# Minibinder variants against a Robinsoniella HTH dtxR-type protein

The target was the HTH dtxR-type domain-containing protein from Robinsoniella.

Target sequence: MNRNDKNTDCKLTGKQYEYLQVLHKHLLNKERPGLRRLGEELSVNASTLSRFYGECVSKSILTEEYEFTPFGEDLLKDYRCKLAEISLWLQKEGMDSIRAEDQARCIIEACSEDVVQILRRLGILHRACDSLKASDKHVQTFNGRKLSDYLAVGDYDISFTFYREKDRIPGRISMANQAFRHPGNMICRKRDGYLELTALDVEMPVSHMADVSLRGRMQTMKYSEDGICKLARIKNNKVRIPLSAITFTYIQESNILQGTVLLTMTCNEEEAGMPESTAILVLYI

Starting binder sequence: MEEEVKRFPEPLRKAAEFFLYFGEYLLRIMGEDFGRYLDDEELVEAGVAVMMQQTRRFVERMTPEERERFIRFARRFLRRVMRRIRAEE

Computed backbone of the complex, before any changes:
């Protein structure tokens, strides 16, 4: 069943994005140039543009009037963000700006979406770490209320892992880690920033009962903030943890910015004798 | 060390109790992620710094003498944990 084939088949070449960008610019300027004029501007035949824009109509990127749909607007915006972020990373590594943009286009066209998203996250990490790296301090520790001093205000996809707290054998990833969608969403603000996690329905083992598992969804989450236990707000299977509850550690030699917070969770099915599950949530920026 | 903590005055006792329950887990995770970059004493100090932030509400109410006592306790505890971790290897 190819239920979302339009979304999975919306891989466009760099040239095709250029065709859309030029059309978009004219529409923002309240201009409607003919295909011959656009073709001259883009150095392509008008018939090439006619076929491409027609395909965009059939894929719901454009309307029949050659205006952008909400989906088309989002597609173009996402491309611009990817391009800018990867280009900036390449420039910071010493590439001149013209070549960096050309190579970023090549990367986006040639690589699968998951590889492109990994590279975008590396660009975000590089920006955060530049200001931290400029310090002469080997180790830096700070509260997440200060994260906006180092990372631009905005929304970020953030890697995270839940680690077990009650393991006499060196702790590994908690089964709770599979109870949430990856990556997480971090909203960095000057005030009241937060991490948002989306809970999934999963089968979770009962830690003290012989390989018994519970089916369900997380019902409560508590976090420790400044030593005080607080109940996290859960709405529509999303839980929010304020950045003020998260402590960040940066190690200069590693270029790793790690956040930690202590969590306690319960599931929606309990039997007599089952305790709350405690984990350490670790963020990787 | 639990009996020592029971004799601590507030707010030192609450900060130390929090540390007893969570400090070891934090140190183990930091060691896995940062152990190739930090030696044992650096890991202990990083762990203390994180816990100081995570118990900030109590630490702010401490006198300078209470804070120094808490830090000495925290270092002693994490050094003991670190020795146990190394013995397991």
């Amino acid at each position: 069943m190819n239920r979302n084939d339009k979304n999975t088949d919306c891989k466009l070449t760099g040239k095709q994005y250029e065709y859309l960008q030029v059309l978009h610019k004219h529409l923002l300027n309240k201009e409607r140039p003919g295909l011959r004029r656009l073709g001259e501007e883009l150095s392509v035949n008008a018939s090439t543009l006619s076929r491409f824009y027609g395909e965009c109509v059939s894929k719901s990127i454009l309307t029949e009037e050659y205006e952008f749909t909400p989906f088309g607007e989002d597609l173009l915006k996402d491309y611009r963000c990817k391009l800018a972020e990867i280009s900036l990373w390449l420039q910071k590594e010493g590439m001149d700006s013209i070549r960096a943009e050309d190579q970023a286009r090549c990367i986006i066209e040639a690589c699968s979406e998951d590889v492109v998203q990994i590279l975008r996250r590396l660009g975000i990490l590089h920006r955060a770490c530049d200001s931290l790296k400029a310090s002469d301090k080997h180790v830096q520790t700070f509260n997440g209320r200060k994260l906006s001093d180092y990372l631009a205000v905005g929304d970020y996809d953030i890697s995270f892992t839940f680690y077990r707290e009650k393991d006499r054998i060196p702790g590994r990833i908690s089964m709770a880690n599979q109870a949430f969608r990856h990556p997480g969403n971090m909203i960095c603000r000057k005030r009241d920033g937060y991490l948002e996690l989306t809970a999934l329905d999963v089968e979770m083992p009962v830690s003290h009962m012989a390989d018994v598992s519970l089916r369900g969804r997380m019902q409560t989450m508590k976090y420790s903030e400044d030593g005080i236990c607080k109940l996290a707000r859960i709405k529509n299977n999303k839980v929010r943890i304020p950045l003020s509850a998260i402590t960040f550690t940066y190690i200069q030699e590693s270029n790793i910015l790690q956040g930690t917070v202590l969590l306690t969770m319960t599931c929606n099915e309990e039997e007599a004798g089952m305790p709350e599950s405690t984990a350490i949530l670790v963020l990787y920026i | 060390m639990e009996e020592e903590v029971k004799r601590f005055p507030e707010p030192l006792r609450k900060a130390a109790e929090f540390f007893l329950y969570f400090g070891e887990y934090l140190l183990r995770i930091m060691g896995e992620d940062f152990g190739r970059y930090l030696d044992d004493e650096e890991l202990v100090e990083a762990g203390v710094a994180v816990m100081m932030q995570q118990t900030r509400r109590f630490v702010e109410r401490m006198t300078p003498e209470e804070r120094e006592r808490f830090i000495r306790f925290a270092r002693r505890f994490l050094r003991r944990v670190m020795r146990r971790i190394r013995a397991e290897e």

All structures and effects on binding described here were computed predictions, not measurements.

1. The first swap, I29R, replaced an isoleucine on binder helix 2 that rested against target Y163 and I280. The result was a large predicted loss, and the starting binder remained the parent sequence. The design could not be placed reliably on the target, probably because a long, charged side chain suited this hydrophobic patch poorly.

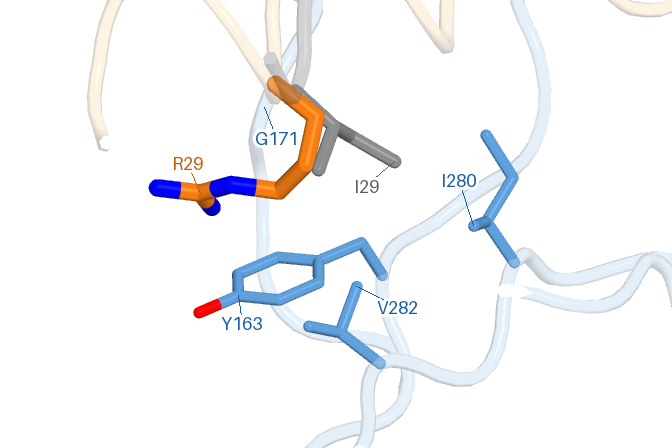
I29R near target Y163, I280 and V282, with the old side chain in gray, the new one in orange and target residues in blue. The close-ups each come from a single predicted structure, whose polar contacts are dashed; a bond that most other predictions lack is treated as absent in the text.

2. Q54L changed a helix 3 glutamine whose backbone hydrogen-bonded to that of target G227. The design came out far behind in the prediction, with no dependable binding mode. Leucine can make the same backbone bond, so the loss may reflect a need for glutamine's polar side chain.

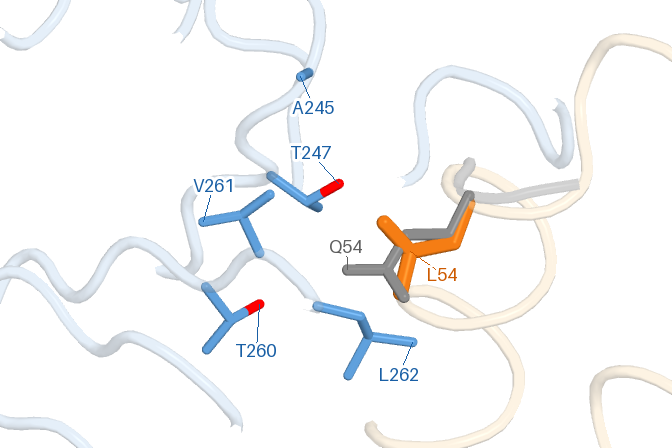
Q54L, overlaid on the parent's pose, near target T247, T260 and L262.

3. F22A removed a helix 2 ring that lay against target L262 and T278. A predicted loss followed, and the binder's placement became uncertain. In this sequence, the ring apparently supplied packing that a methyl group could not replace.

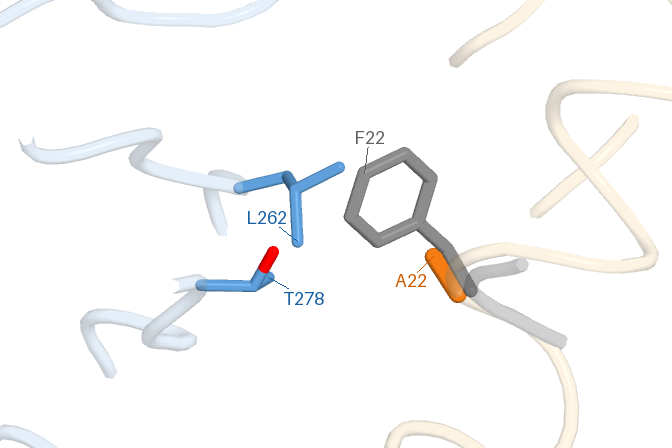
F22A beside target L262 and T278.

4. Y37P+F58H altered a helix 2 tyrosine touching target E253 and S254, and a helix 3 phenylalanine touching target G227 and I228. The pair brought a large predicted loss and left no convincing complex. Proline may have distorted the helix end, and histidine may have weakened nonpolar packing, but their effects could not be separated.

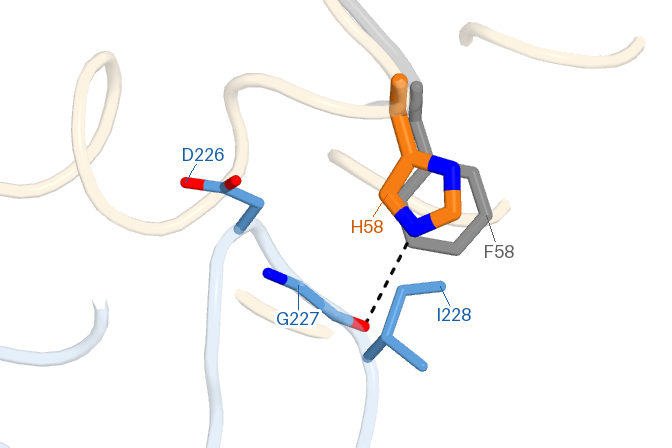
F58H beside target D226, G227 and I228.

5. L38S+Q54R replaced a loop leucine that met target H138 and I251, along with the glutamine bonded to target G227. This design fell far behind in the prediction, and its docking was unresolved. Either a lost hydrophobic contact or a bulky charge at position 54 could have been responsible.

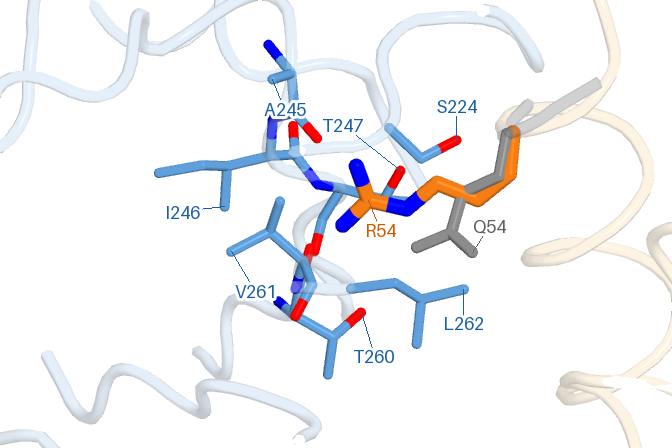
Q54R, overlaid on the parent's pose, near target S224, T247, T260 and L262.

6. I29T put threonine in place of the isoleucine contacting target Y163 and I280. It came out behind in the prediction, without a trustworthy pose. Threonine is branched like isoleucine but smaller and more polar, so this result and I29R both suggested a need for hydrophobic bulk.

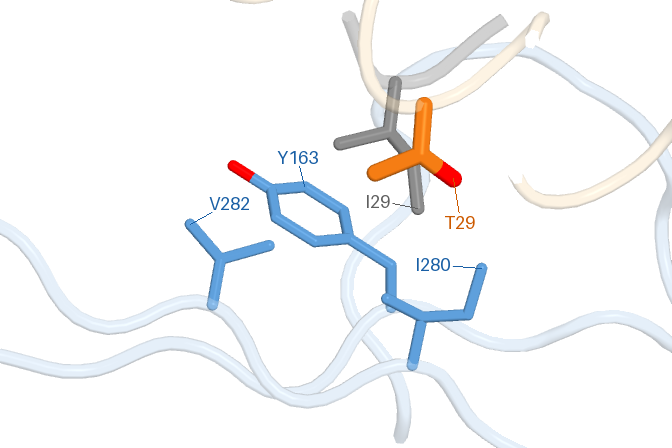
I29T near target Y163, I280 and V282.

7. L26Q exchanged a helix 2 leucine that leaned on target T260. The predicted gain was large, and this design became the parent sequence. Q26 kept the contact and added a hydrogen bond to T260, while binder Y21 settled against target L262 and T278 and hydrogen-bonded to the latter. The amide probably gave the T260 hydroxyl a partner that leucine could not offer.

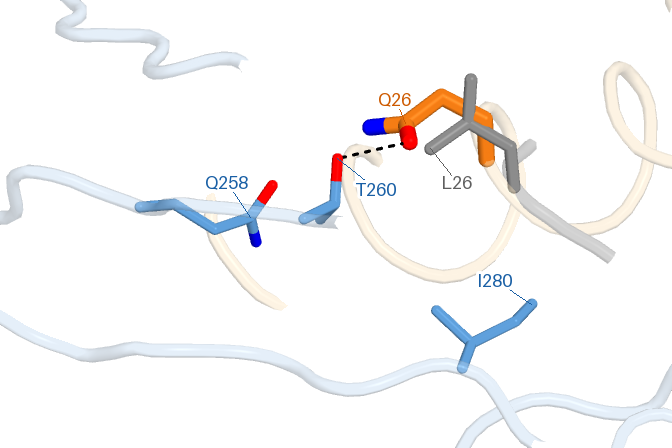
L26Q near target Q258, T260 and I280.

8. F22A was made in the Q26 parent, where the ring touched target L262 and I280. The swap gave a predicted loss and was dropped. A22 only grazed I280, and binder Q54 lost its contact with target T247, including a hydrogen bond, as well as its bond to the target T260 backbone. The ring may have helped seat both helices in this background.

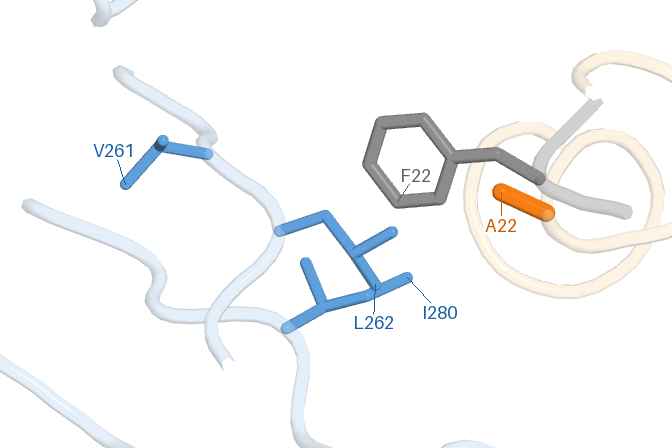
F22A near target V261, L262 and I280.

9. Y25R replaced a helix 2 tyrosine that contacted target R164, E165, R168 and I280 and hydrogen-bonded to the E165 backbone. The prediction was essentially unchanged, so the parent sequence stayed. R25 bonded to the backbones of R164 and E165 and still lay against E165 and I280, apparently an even trade for the ring.

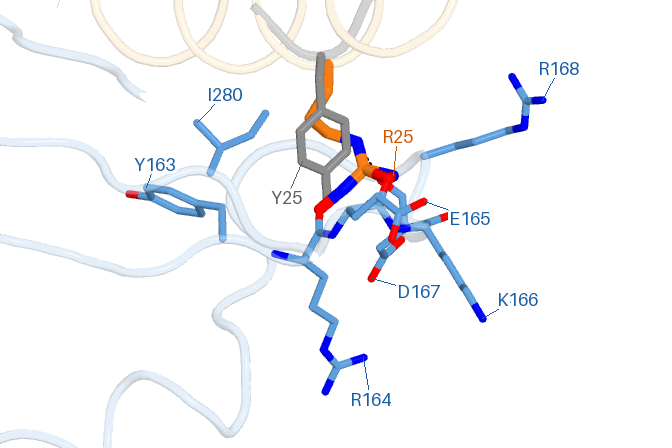
Y25R near target R164, E165, R168 and I280.

10. F34T shortened a helix 2 residue nestled among target T249, I251, S254, I256 and Q258. The design finished far behind in the prediction and had no well-defined position on the target. Threonine was probably too small and polar to cover the two isoleucines and their neighbors.

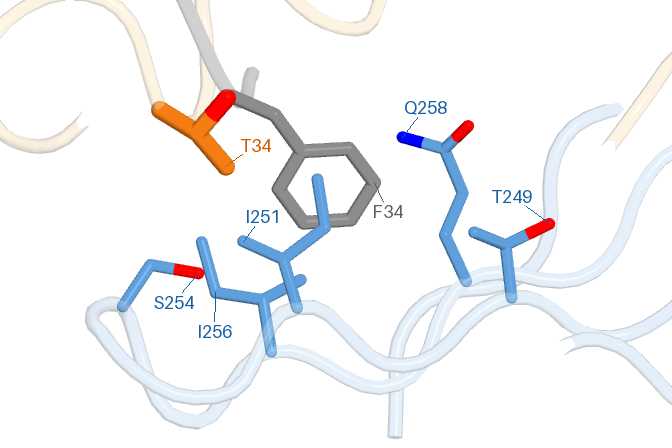
F34T among target T249, I251, S254, I256 and Q258.

11. T55L changed a helix 3 threonine that only brushed target D226 and G227. It produced a predicted loss and was not kept. Leucine engaged those residues no more closely, while the hydrogen bonds from binder E42 to target H138 and from binder Q54 to target T247 disappeared. Contact with target T141 passed from binder A49 to V50, suggesting an unfavorable shift of helix 3.

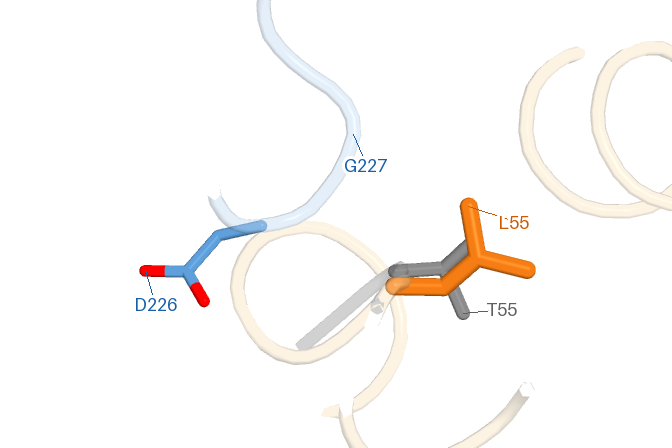
T55L beside target D226 and G227.

12. Y25L+G31Y changed two helix 2 residues: the tyrosine lying against target R164, E165, R168 and I280, and a glycine with no persistent target contact. The design came out ahead in the prediction and became the parent sequence. L25 met target Y163, R164, E165 and I280 without tyrosine's hydrogen bond, and Y31 made no lasting contact. Binder Y21 lost touch with target E165, and binder Q54 lost its bond to target T247, so that bond was evidently dispensable here. Leucine may have fitted the hydrophobic patch better, or replacing glycine may have steadied the helix, but neither swap was tested alone.

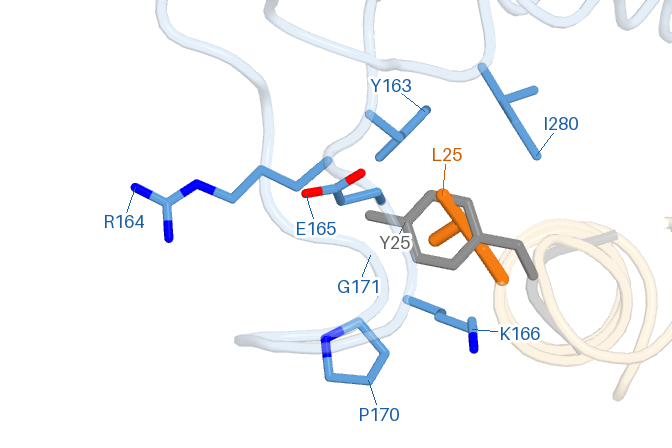
Y25L near target Y163, R164, E165 and I280.

13. F22A was applied to the parent carrying L25, Q26 and Y31, in which the ring contacted target L262 and T278. It yielded a predicted gain and was carried forward. A22 retained only the L262 contact, which did not explain the improvement. Since the same swap had lost in designs 3 and 8, Y25L+G31Y may have changed how helix 2 sat and made a small residue preferable.

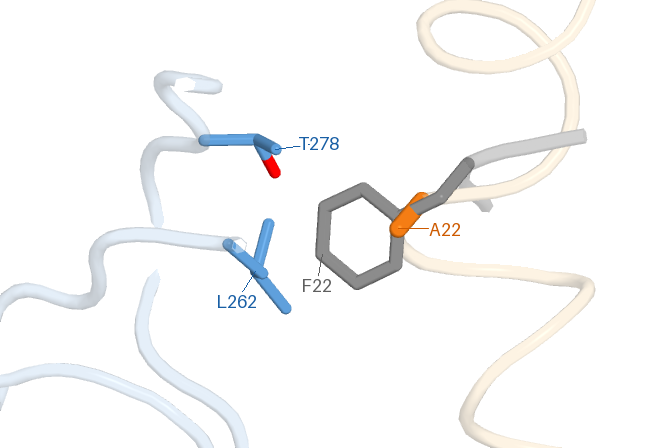
F22A next to target L262 and T278.

14. Y21Q replaced a helix 2 tyrosine that spanned target L262, P275, S277 and T278, hydrogen-bonding to T278 and the S277 backbone. The design came out about level in the prediction and was not adopted. Q21 merely skimmed target E165, L262 and T278, so tyrosine's contacts seemed to contribute less than their extent suggested.

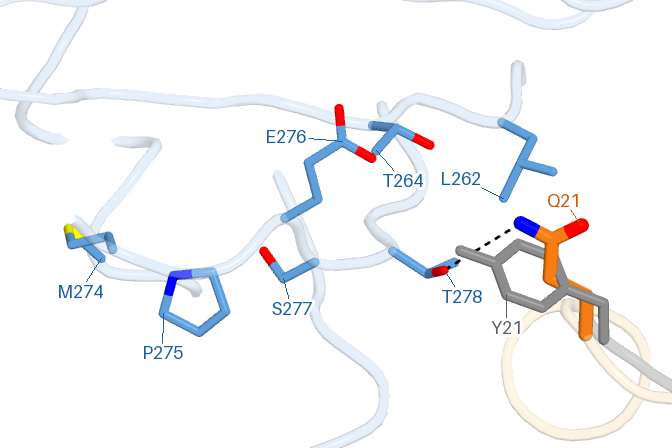
Y21Q near target L262, P275, S277 and T278.

15. Y21F removed just the hydroxyl from the same tyrosine, which bonded to target S277 and T278. Predicted binding hardly moved, and Y21 stayed. F21 rested on target L262 and T278 without either hydrogen bond, consistent with a tolerant position.

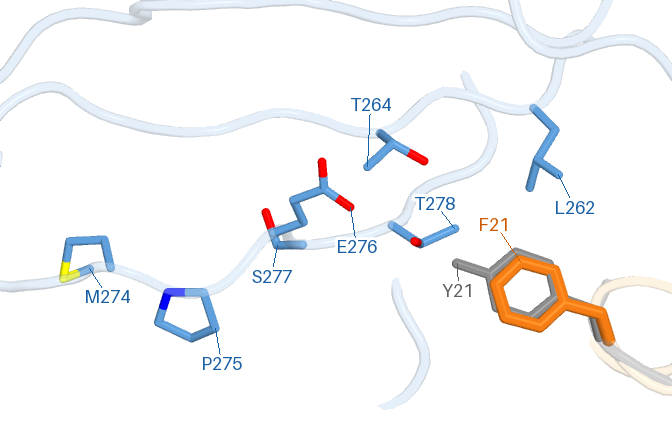
Y21F near target L262, P275, S277 and T278.

16. R28H exchanged a helix 2 arginine that sat close to another positive charge, target R168. There was no clear predicted change, and the parent sequence was retained. H28 lay against R168 and would be mostly uncharged, suggesting that the original repulsion had cost little.

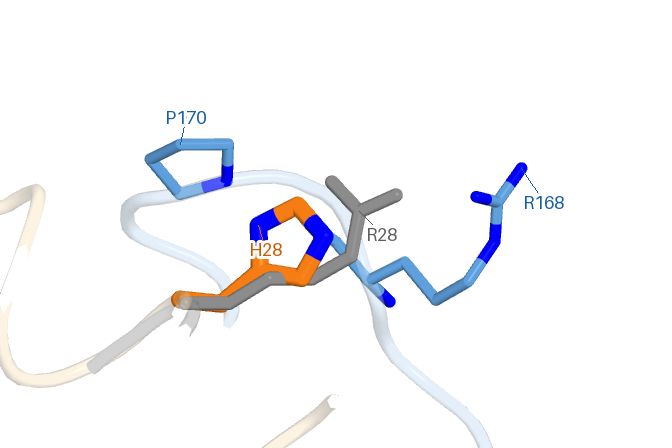
R28H beside target R168 and P170.

17. R57T changed a helix 3 arginine that touched target D226 and I228 and shared a backbone hydrogen bond with D226. The prediction was roughly a tie, leaving R57 in place. T57 preserved those interactions and added a bond to the D226 backbone, so the long, charged side chain appeared unnecessary.

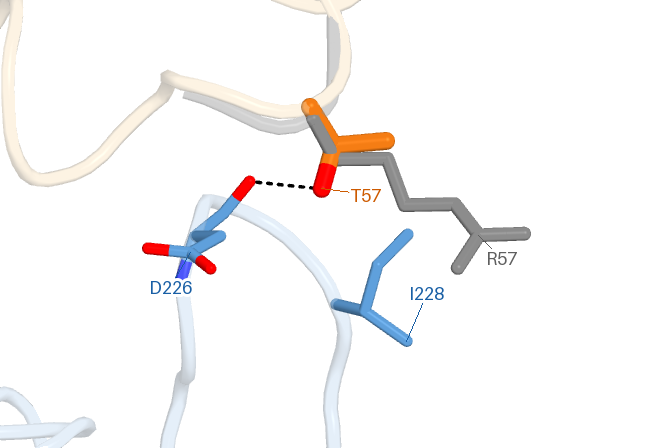
R57T beside target D226 and I228.

The best design overall was design 13, carrying F22A+Y25L+L26Q+G31Y. It came out far ahead of the start in the prediction, with a confidently modelled interface.

Final binder sequence: MEEEVKRFPEPLRKAAEFFLYAGELQLRIMYEDFGRYLDDEELVEAGVAVMMQQTRRFVERMTPEERERFIRFARRFLRRVMRRIRAEE

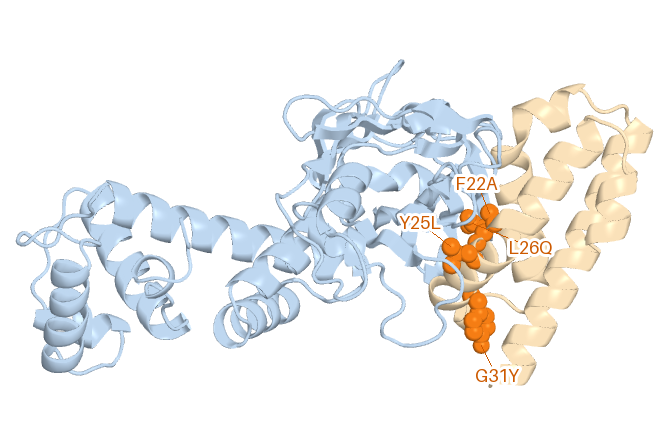
The whole final complex, with the target in pale blue, the binder in pale orange and side chains that differ from the start as orange spheres.

The predictions favored a binder whose helix 2 matched the target's mixed hydrophobic and polar strand surface. That meant isoleucine at binder position 29 against target Y163, I280 and V282, a large hydrophobic ring at position 34 over target I251 and I256, and glutamine at position 26 to hydrogen-bond with target T260. L25 and Y31 were favored as a pair, and alanine at position 22 only alongside them. Without that pair, phenylalanine did better.

On helix 3, the predictions favored keeping T55 and Q54, the latter bonded to target G227 and T260 in the final model. Binder D33 bonded to target Q258 and Y284, binder E42 to target H138, and binder R56 formed a salt bridge with target D226, though none of these was varied. Binder Y37, L38 and F58 were changed only in losing pairs, so their individual value remained uncertain. Positions 21, 28 and 57 tolerated the swaps tried.

The changes to avoid, according to the predictions, were charged or small polar residues at binder position 29, a small polar residue at 34, and leucine at 26, 54 or 55.